Engineer: The target is an antitoxin from Rhodococcus: MLTYPEELSVTVRRVQDTIERIVGNGSVHGIRISVTPTGRIVALEIPPEAYNWSPDVLATRITAAHDLASADADEQARYARVELADDLRIRRIVSGIGQR

The starting antibody Fv is: VH: EVQLVESGAEVKKPGSSVKVSCKASGGTFRLLIITWVRQAPGQGLEWVGGFRIMRGTANYAQKFQGRVTITADESTSTAYMELTSLTSEDTAVYYCARLDLATLDGLDPWGQGTLVTVSS VL: DIQLTQSPSSLSASVGDRVTITCQASQDLSDDVNWYQQKPGKAPNLLIYDAYYLHTGVPSRFRGSGSGTDFTFTISSLQPEDIATYYCQQEGLYTATFGQGTRLEIK

Modelled complex:
């Protein structure tokens, strides 16, 4: 049976693995971007209508889609971290630090 | 419903500075670009600069570069525009306006405007 | 910086008339022009984005067209409530450069 420090290490690794698999998505004017929580782009889709846009507008819309995707990834990561915090509270109670 | 509410009118002396606030309610503040536009009495609209909340970055019209600073405070959902070295030519109504990153459909809504009067 | 030149600077028209305002850009903007209406003492209101799309709630008598350097704003049948100043605006990366405005009056 794992000790509390070893069980904590497994829980932290599980949540880190979950976060590393997160993909946030954003879309604006047909631009679609998928990013990791660090902001790394893993997918980019530019619609045919973009041929009609100025370079400045294209750049703005790509950047906006990236920001939306990043916000989505951040929200998913926030839920994963909340899950970790709740799990650590339960483990402290069970382990006898807050035995009751 | 998204609303932008600006700070009250100001009277300033030449050479001083002014800082106008723009409080956003409704929507998601970090997904906004807050744009500042001014209008001198009887004149047209003039872009001053904009601030992208999520990136924490500003862009300024060349005319104002070096005299303007645009910032935001996410905790209060408030953007600020500070203009320094004021002259009588800076007398205008200063508007903030919102560009929502989710749509990028132009500036909507606008604040009610802040009259800044620069006189000796 | 980009420059936008509106024509005419002012005009008068009768209720029911077709009104046309033009906006010429100093460089190719593709479709990236918005149009605003400003009534005296009020903040501007967005009417048209990306040269031709009506903003939500804007009456269908308003229309935009054009691309590149030449853009046109049309009111198909002028109404009394359309007295205002109209502005074209360049949409770009963080920018909001405006034309000088066109003041519209009813005869």
């Amino acid at each position: 049976m794992l000790t509390y420090p070893e069980e904590l290490s497994v829980t932290v690794r599980r949540v880190q693995d979950t976060i590393e698999r997160i993909v946030g998505n954003g879309s604006v004017h047909g631009i679609r971007i998928s990013v990791t929580p660090t902001g790394r782009i893993v997918a980019l889709e530019i619609p045919p209508e973009a041929y009609n846009w100025s370079p400045d507008v294209l750049a703005t819309r790509i950047t906006a889609a990236h920001d939306l995707a990043s916000a989505d990834a951040d929200e998913q990561a926030r839920y994963a971290r909340v899950e970790l915090a709740d799990d650590l509270r339960i483990r402290r109670i069970v382990s006898g630090i807050g035995q009751r | 419903e998204v609303q932008l509410v600006e700070s009250g009118a100001e009277v300033k002396k030449p050479g001083s500075s002014v800082k106008v606030s723009c409080k956003a309610s409704g929507g998601t503040f970090r997904l906004l670009i807050i744009t500042w536009v001014r209008q001198a009495p009887g004149q047209g609209l003039e872009w001053v600069g904009g601030f992208r909340i999520m990136r924490g970055t500003a862009n300024y019209a060349q005319k104002f570069q070096g005299r303007v600073t645009i910032t935001a405070d996410e905790s209060t959902s408030t953007a600020y525009m500070e203009l320094t070295s004021l002259t009588s030519e800076d007398t205008a109504v200063y508007y903030c306006a919102r560009l929502d990153l989710a749509t990028l459909d132009g500036l909507d809504p606008w604040g009610q405007g802040t009259l800044v009067t620069v006189s000796s | 910086d980009i420059q936008l030149t509106q024509s005419p600077s002012s005009l008068s028209a009768s209720v029911g008339d077709r009104v046309t305002i033009t906006c010429q850009a100093s460089q190719d903007l593709s479709d990236d022009v918005n149009w605003y209406q400003q009534k005296p003492g009020k903040a501007p209101n967005l009417l048209i984005y990306d040269a031709y799309y009506l903003h939500t709630g804007v009456p269908s008598r308003f229309r935009g067209s054009g691309s590149g350097t030449d853009f046109t704003f049309t009111i198909s049948s002028l109404q009394p409530e359309d007295i205002a100043t109209y502005y074209c605006q360049q949409e770009g990366l963080y920018t909001a450069t405006f034309g000088q405005g066109t003041r519209l009056e009813i005869k």

How does it sit?

Analyst: Mostly along the target's helices. Structures and binding changes here are all computed, not measured. Numbering runs sequentially along each chain, and residues without VH or VL belong to the target.

VH Arg52 and VH Arg55 form salt bridges with Asp67, and VH Arg30 with Asp74, while VH Leu104 rests against Val28. VL covers Trp53, Val57 and Thr60, with VL Asp50 pairing with Arg61. This design is our first reference.

Engineer: Take VH M54I with VL Y53R. VH Met54 lies against Asp67, Ser70 and Ala71, while VL Tyr53 has no stable contact. Where does this mutant land?

Analyst: Above the reference in predicted binding, so both mutations stay. VH Ile54 keeps Asp67 and Ala71, and VL Arg53 makes no lasting contact. The stiffer isoleucine may suit the helix surface, but either mutation could be responsible.

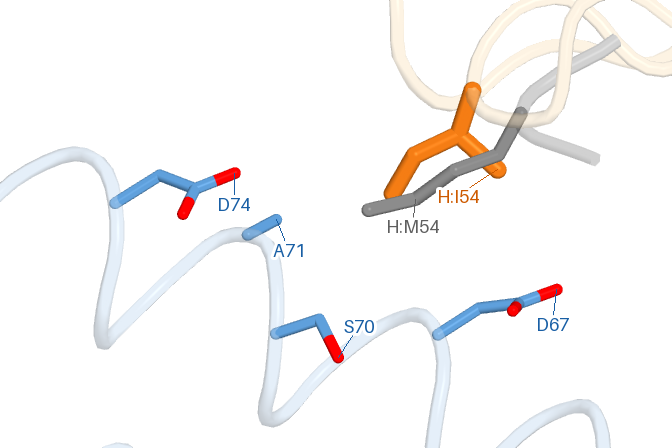
VH M54I near Asp67, Ser70 and Ala71, with the old side chain gray, the new one orange and target residues blue. The close-ups each come from a single predicted structure, whose polar contacts are dashed; some don't hold up in repeat predictions, and the text doesn't count them.

Engineer: VL Tyr94 grazes Thr60 and Thr63. How does affinity change with VL Y94F?

Analyst: Predicted affinity rises, and this becomes the reference. Phenylalanine grazes the same threonines, so contacts don't explain it. Perhaps the hydroxyl is costly to shield from water.

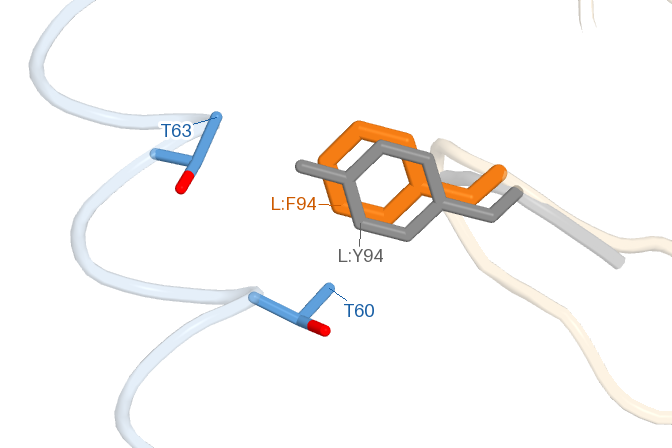
VL Y94F beside Thr60 and Thr63.

Engineer: VL Leu29 brushes Val57, and VL Gly92 has no stable contact. Is binding preserved with VL L29I and VL G92N?

Analyst: Essentially, by the prediction, and the reference stands. VL Ile29 still brushes Val57. VL Asn92 meets Thr60 as VL Leu93 leaves it, so gains and losses may cancel.

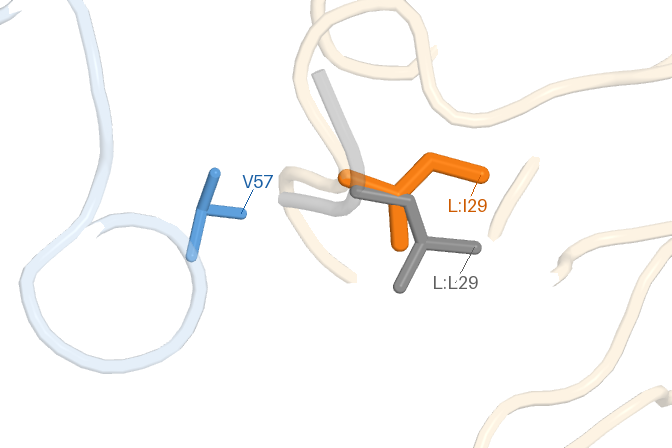
VL L29I beside Val57.

Engineer: VL Ser30 touches Val57, and VL Asp32 now pairs with Arg61. With VL S30R and VL D32F, does the binder hold on differently?

Analyst: It is predicted to lose much of its hold, with no reliable placement on the target. Both side chains grow and the loop turns more positive near Arg61, so crowding or repulsion is plausible.

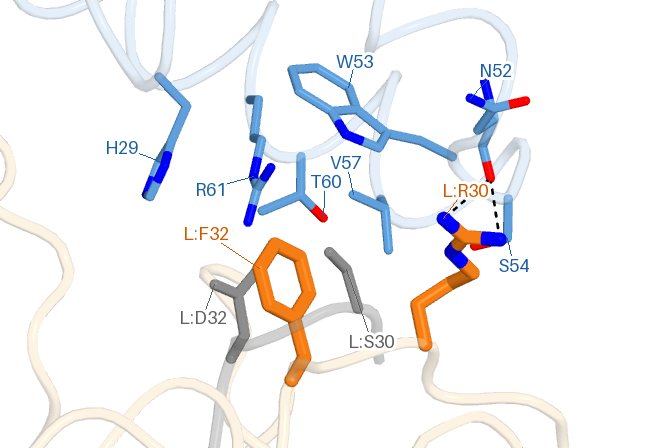
VL S30R and VL D32F near Trp53, Val57 and Arg61.

Engineer: VH Arg55 pairs with Asp67 and hydrogen-bonds to His66 and Ser70, while VL Phe94 skims Thr60 and Thr63. Do VH R55N and VL F94M compromise recognition?

Analyst: Yes, predicted recognition suffers badly, and the complex becomes uncertain. Asparagine lacks arginine's reach and charge, a likely cause, though the methionine may contribute.

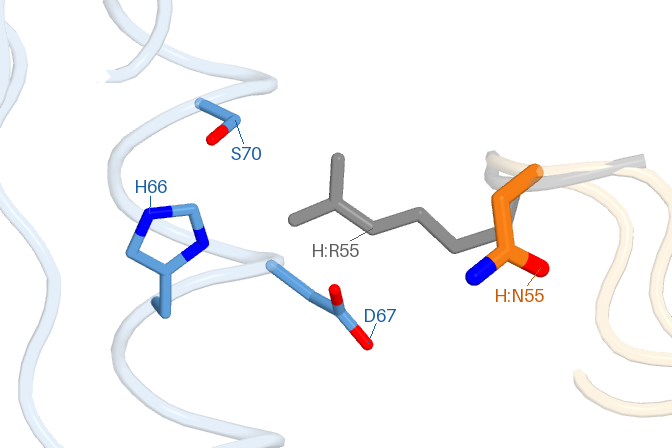
VH R55N near His66, Asp67 and Ser70.

Engineer: VH Arg52 also pairs with Asp67, and VL Ser30 sits against Val57. What happens with VH R52N and VL S30D?

Analyst: Predicted binding goes far down. VH Asn52 keeps only a hydrogen bond to Asp67, while VL Asp30 gains a salt bridge to Arg61. That new pairing apparently cannot offset the lost one, or brings its own cost.

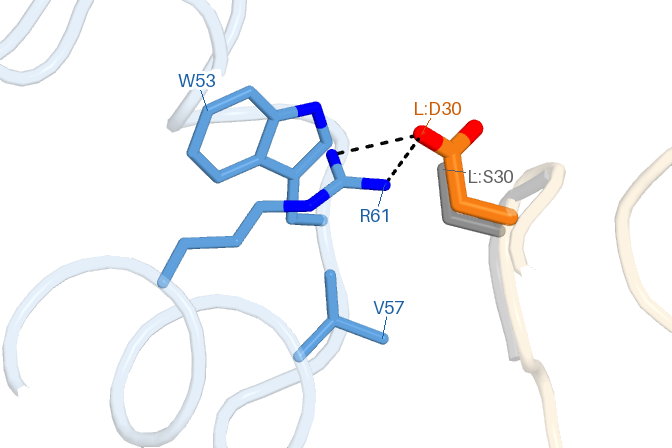
VL S30D near Trp53, Val57 and Arg61.

Engineer: VH Leu99 has no stable contact, and VL Phe94 skims the threonines. Where do VH L99Y and VL F94E put us?

Analyst: Far below the reference, as modelled. Neither new residue engages the target, and VL Leu93 loses Thr63. Glutamate may be costly to bury, or tyrosine may distort CDR-H3.

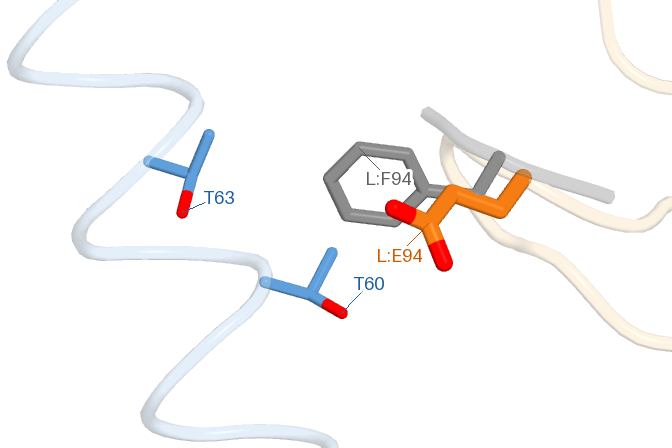
VL F94E near Thr60 and Thr63.

Engineer: VH Leu104 rests on Val28, and VL Ser30 on Val57. How does affinity respond to VH L104T with VL S30D?

Analyst: Predicted affinity falls sharply. VH Thr104 loses Val28, and VL Asp30 trades Val57 for a salt bridge to Arg61. Lost hydrophobic contact may be the cause, but both mutants carrying VL S30D fare poorly, so it is also suspect.

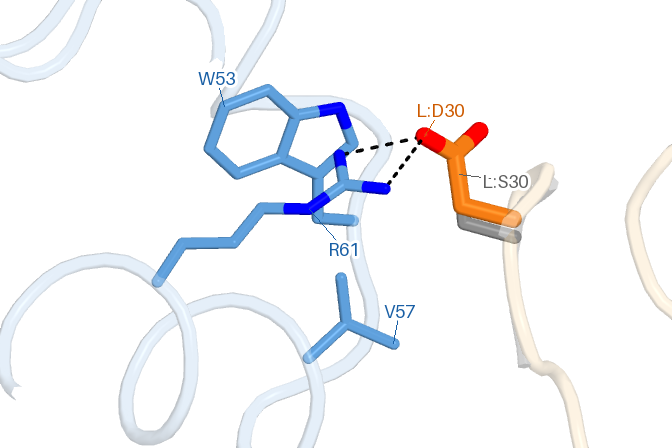
VL S30D with Trp53, Val57 and Arg61.

Engineer: VL Asp32 pairs with Arg61, and VL Gly92 remains out of contact. Is binding preserved with VL D32A and VL G92N?

Analyst: Preserved and improved in the prediction, making this the reference. VL Ala32 only brushes Val57 and Arg61, and VL Asn92 meets Asp56. VH Leu104 gains Arg61, while VH Leu31 and VH Ala102 gain Leu68. Removing the aspartate may let the interface settle differently, though the asparagine could help too.

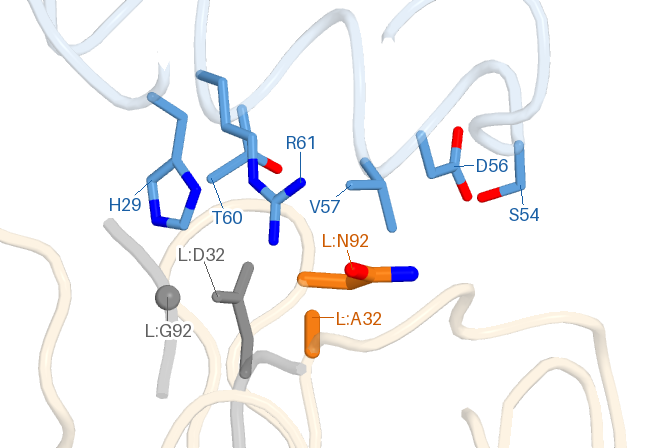
VL D32A and VL G92N near Asp56, Val57 and Arg61.

Engineer: VH Ile54 covers Asp67 and Ala71, and VL Gln27 grazes Asp56. Do VH I54A and VL Q27L change the hold?

Analyst: The modelled hold weakens. VH Ala54 loses Ala71 and scarcely reaches Asp67, and VL Leu27 is out of contact. Alanine is probably too small to cover the helix, though the glutamine's removal may matter.

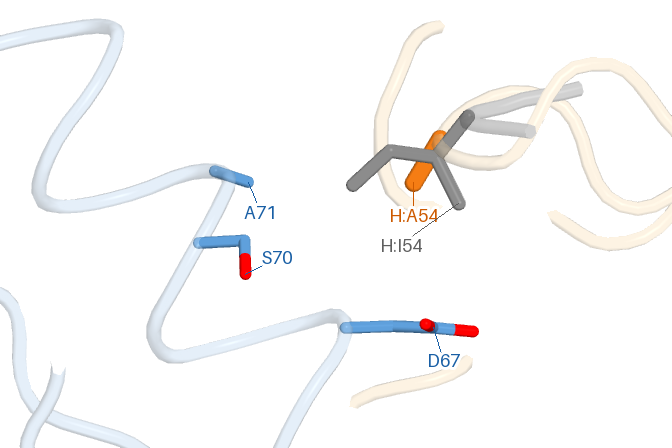
VH I54A near Asp67, Ser70 and Ala71.

Engineer: VH Thr57 has no stable contact. Does VH T57I compromise recognition?

Analyst: No, predicted recognition is about the same, so we keep the reference. Isoleucine also stays clear of the target, which probably explains the tolerance.

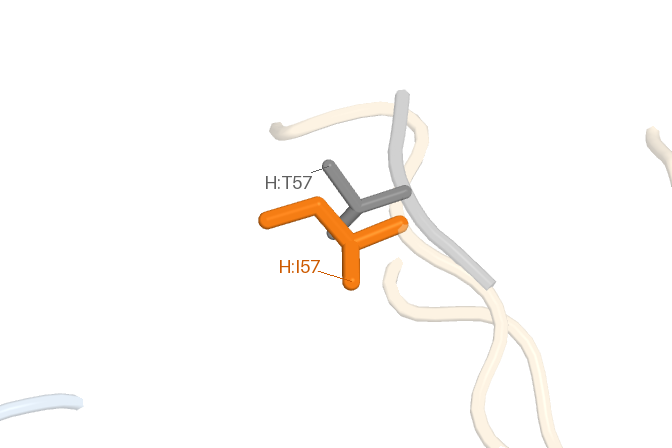
VH T57I, with no target residue close enough to draw.

Engineer: VH Leu31 touches Leu68 and Ala71, and VH Leu101 touches Ala64 and Asp67. VL Ser30 contacts Trp53 and Val57 and hydrogen-bonds to the Ser54 backbone. What happens with VH L31F, VH L101K and VL S30G?

Analyst: Binding likely goes far down, and no dependable arrangement emerges. Added bulk, a buried charge or the missing serine hydroxyl could each be responsible.

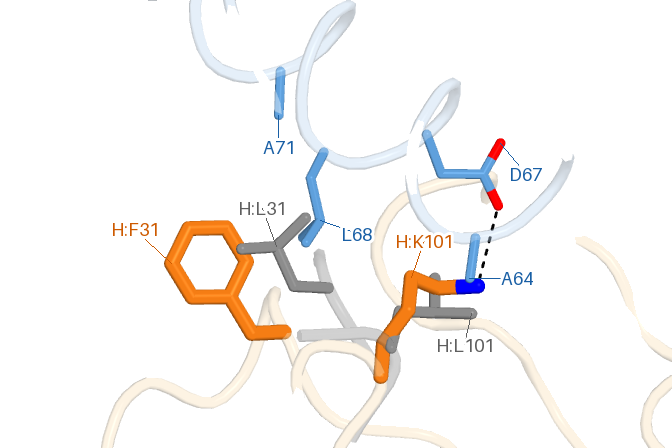
VH L101K and VH L31F near Ala64, Asp67, Leu68 and Ala71.

Engineer: VH Ala102 touches Leu68, while VH Leu32 and VL Val33 have no stable contact. Where does a mutant with VH L32W, VH A102S and VL V33L land?

Analyst: Above the reference in the prediction, so it takes over. VH Ser102 keeps Leu68, and the other two stay off the target. Contacts offer no explanation, although the larger residues might brace the loops.

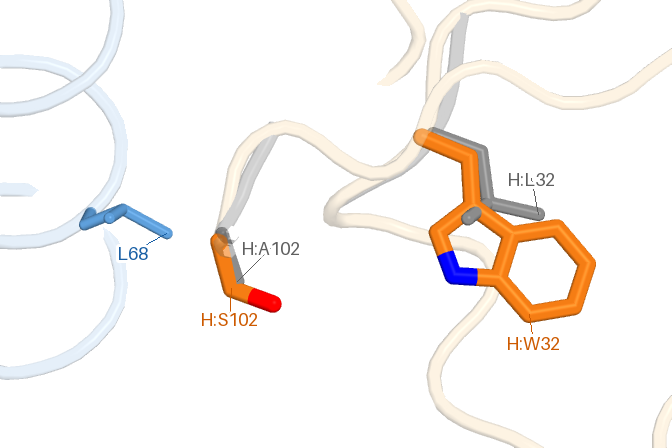
VH A102S and VH L32W with Leu68.

Engineer: VL Ala32 brushes Val57 and Arg61. How does affinity change with VL A32D?

Analyst: Predicted affinity falls. The salt bridge to Arg61 returns, but VL Asn92 and VL Leu93 lose Asp56, and VL Leu93 loses its backbone hydrogen bond to Thr60. This isolates alanine as the better residue here, perhaps because aspartate displaces CDR-L3.

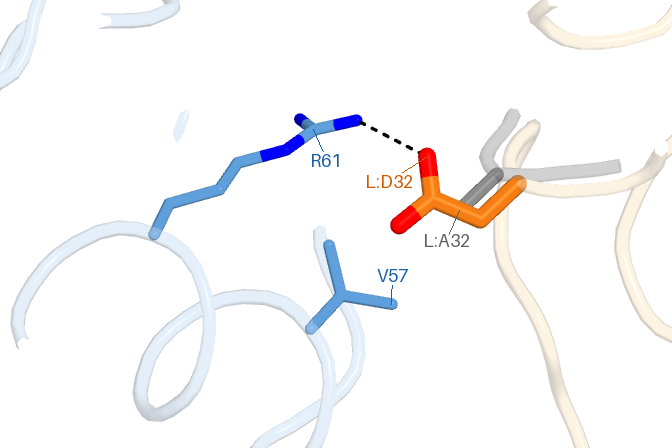
VL A32D near Val57 and Arg61.

Engineer: VH Arg30 pairs with Asp74, and VH Arg52 with Asp67. Is binding preserved with VH R30F and VH R52G?

Analyst: No, predicted binding is greatly reduced. VH Phe30 touches Ala71, VH Gly52 contacts nothing, and VH Arg55 loses His66 and Ser70. Uncharged residues presumably serve this acidic stretch poorly, though the individual costs are unresolved.

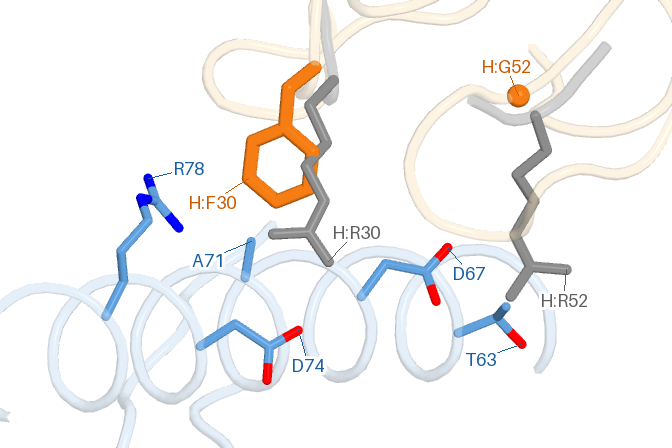
VH R30F and VH R52G near Asp67, Ala71 and Asp74.

Engineer: VL Asp28 hydrogen-bonds to Ser54 through its backbone, and VL Ser30 engages Trp53, Ser54 and Val57. Do VL D28L and VL S30W alter the hold?

Analyst: The predicted hold is much weaker. VL Leu28 keeps the backbone bond. VL Trp30 lies against Asn52 and Trp53 but loses Ser54 and Val57, suggesting it fits poorly where serine sits, though the leucine may share the blame.

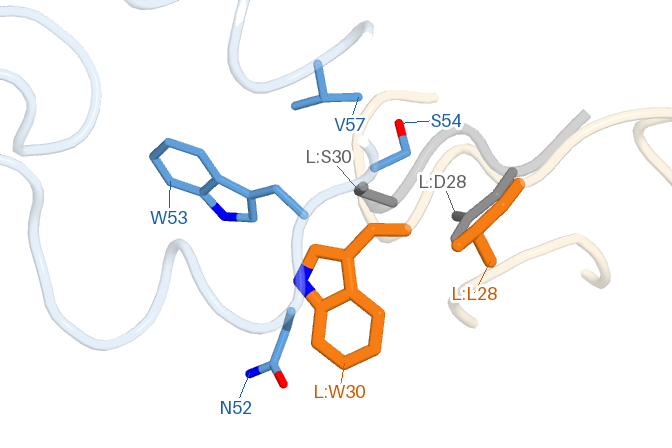
VL S30W and VL D28L near Asn52, Trp53, Ser54 and Val57.

Engineer: VH Leu104 now contacts Val28, His29, Arg61 and Ala64. Does VH L104P compromise recognition?

Analyst: Yes, severely in the prediction, and this mutation acts alone. Proline loses those contacts and may also bend the loop. Like threonine, it seems too short to reach.

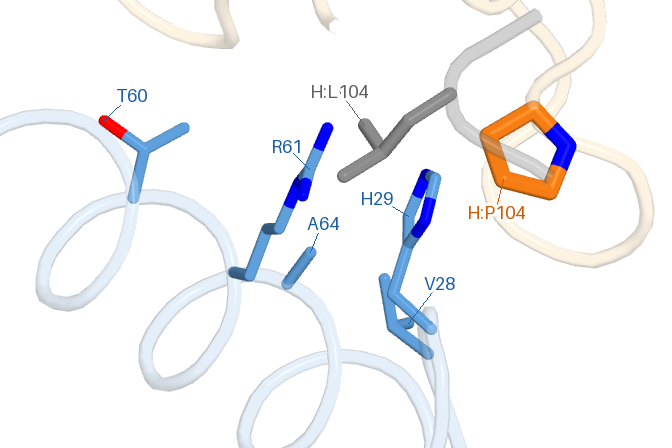
VH L104P near Val28, His29, Arg61 and Ala64.

Engineer: VL Leu29 brushes Val57, and VL Asp50 grazes His29 and Arg61. What happens with VL L29F and VL D50L?

Analyst: Binding likely goes down. VL Phe29 still only brushes Val57, and VL Leu50 meets His29, but CDR-L3 loses contacts with Asp56 and its backbone bond to Thr60. Added bulk or lost charge may shift VL.

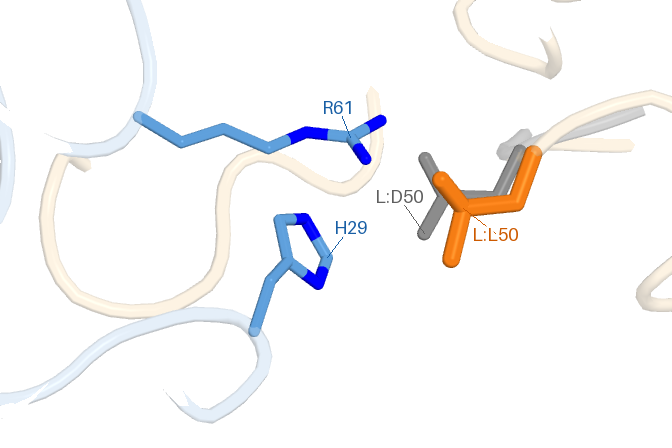
VL D50L near His29 and Arg61.

Engineer: Which design is best overall?

Analyst: The one with VH L32W, M54I and A102S, plus VL D32A, V33L, Y53R, G92N and Y94F. Its interface is confidently modelled, and its predicted binding is far better than at the start.

Its sequence is: VH: EVQLVESGAEVKKPGSSVKVSCKASGGTFRLWIITWVRQAPGQGLEWVGGFRIIRGTANYAQKFQGRVTITADESTSTAYMELTSLTSEDTAVYYCARLDLSTLDGLDPWGQGTLVTVSS VL: DIQLTQSPSSLSASVGDRVTITCQASQDLSDALNWYQQKPGKAPNLLIYDAYRLHTGVPSRFRGSGSGTDFTFTISSLQPEDIATYYCQQENLFTATFGQGTRLEIK

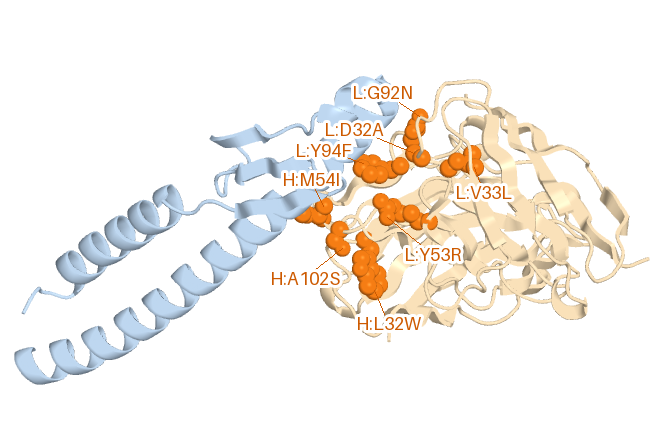
The final complex, with the target pale blue, the binder pale orange and side chains that differ from the start as orange spheres.

Engineer: So what does this target want from a binder?

Analyst: The predictions favor positive charge facing Asp67 and Asp74, from VH Arg52, VH Arg55 and VH Arg30. They favor aliphatic side chains alongside: VH Ile54 over Ala71, VH Leu31 against Leu68, VH Leu101 against Asp67, and especially VH Leu104 reaching Val28 and Ala64.

On VL, they favor small residues near Val57, namely VL Ser30 and VL Ala32, with VL Asn92 and VL Leu93 at Asp56 and VL Phe94 over Thr60 and Thr63.

They argue against removing those arginines, shortening VH Leu104, or putting bulk or charge at VL position 30, although much of that evidence comes from combined mutations. Extra salt bridges are no guarantee either: VL Asp31 already pairs with Arg61, and another from VL position 32 lowers predicted binding.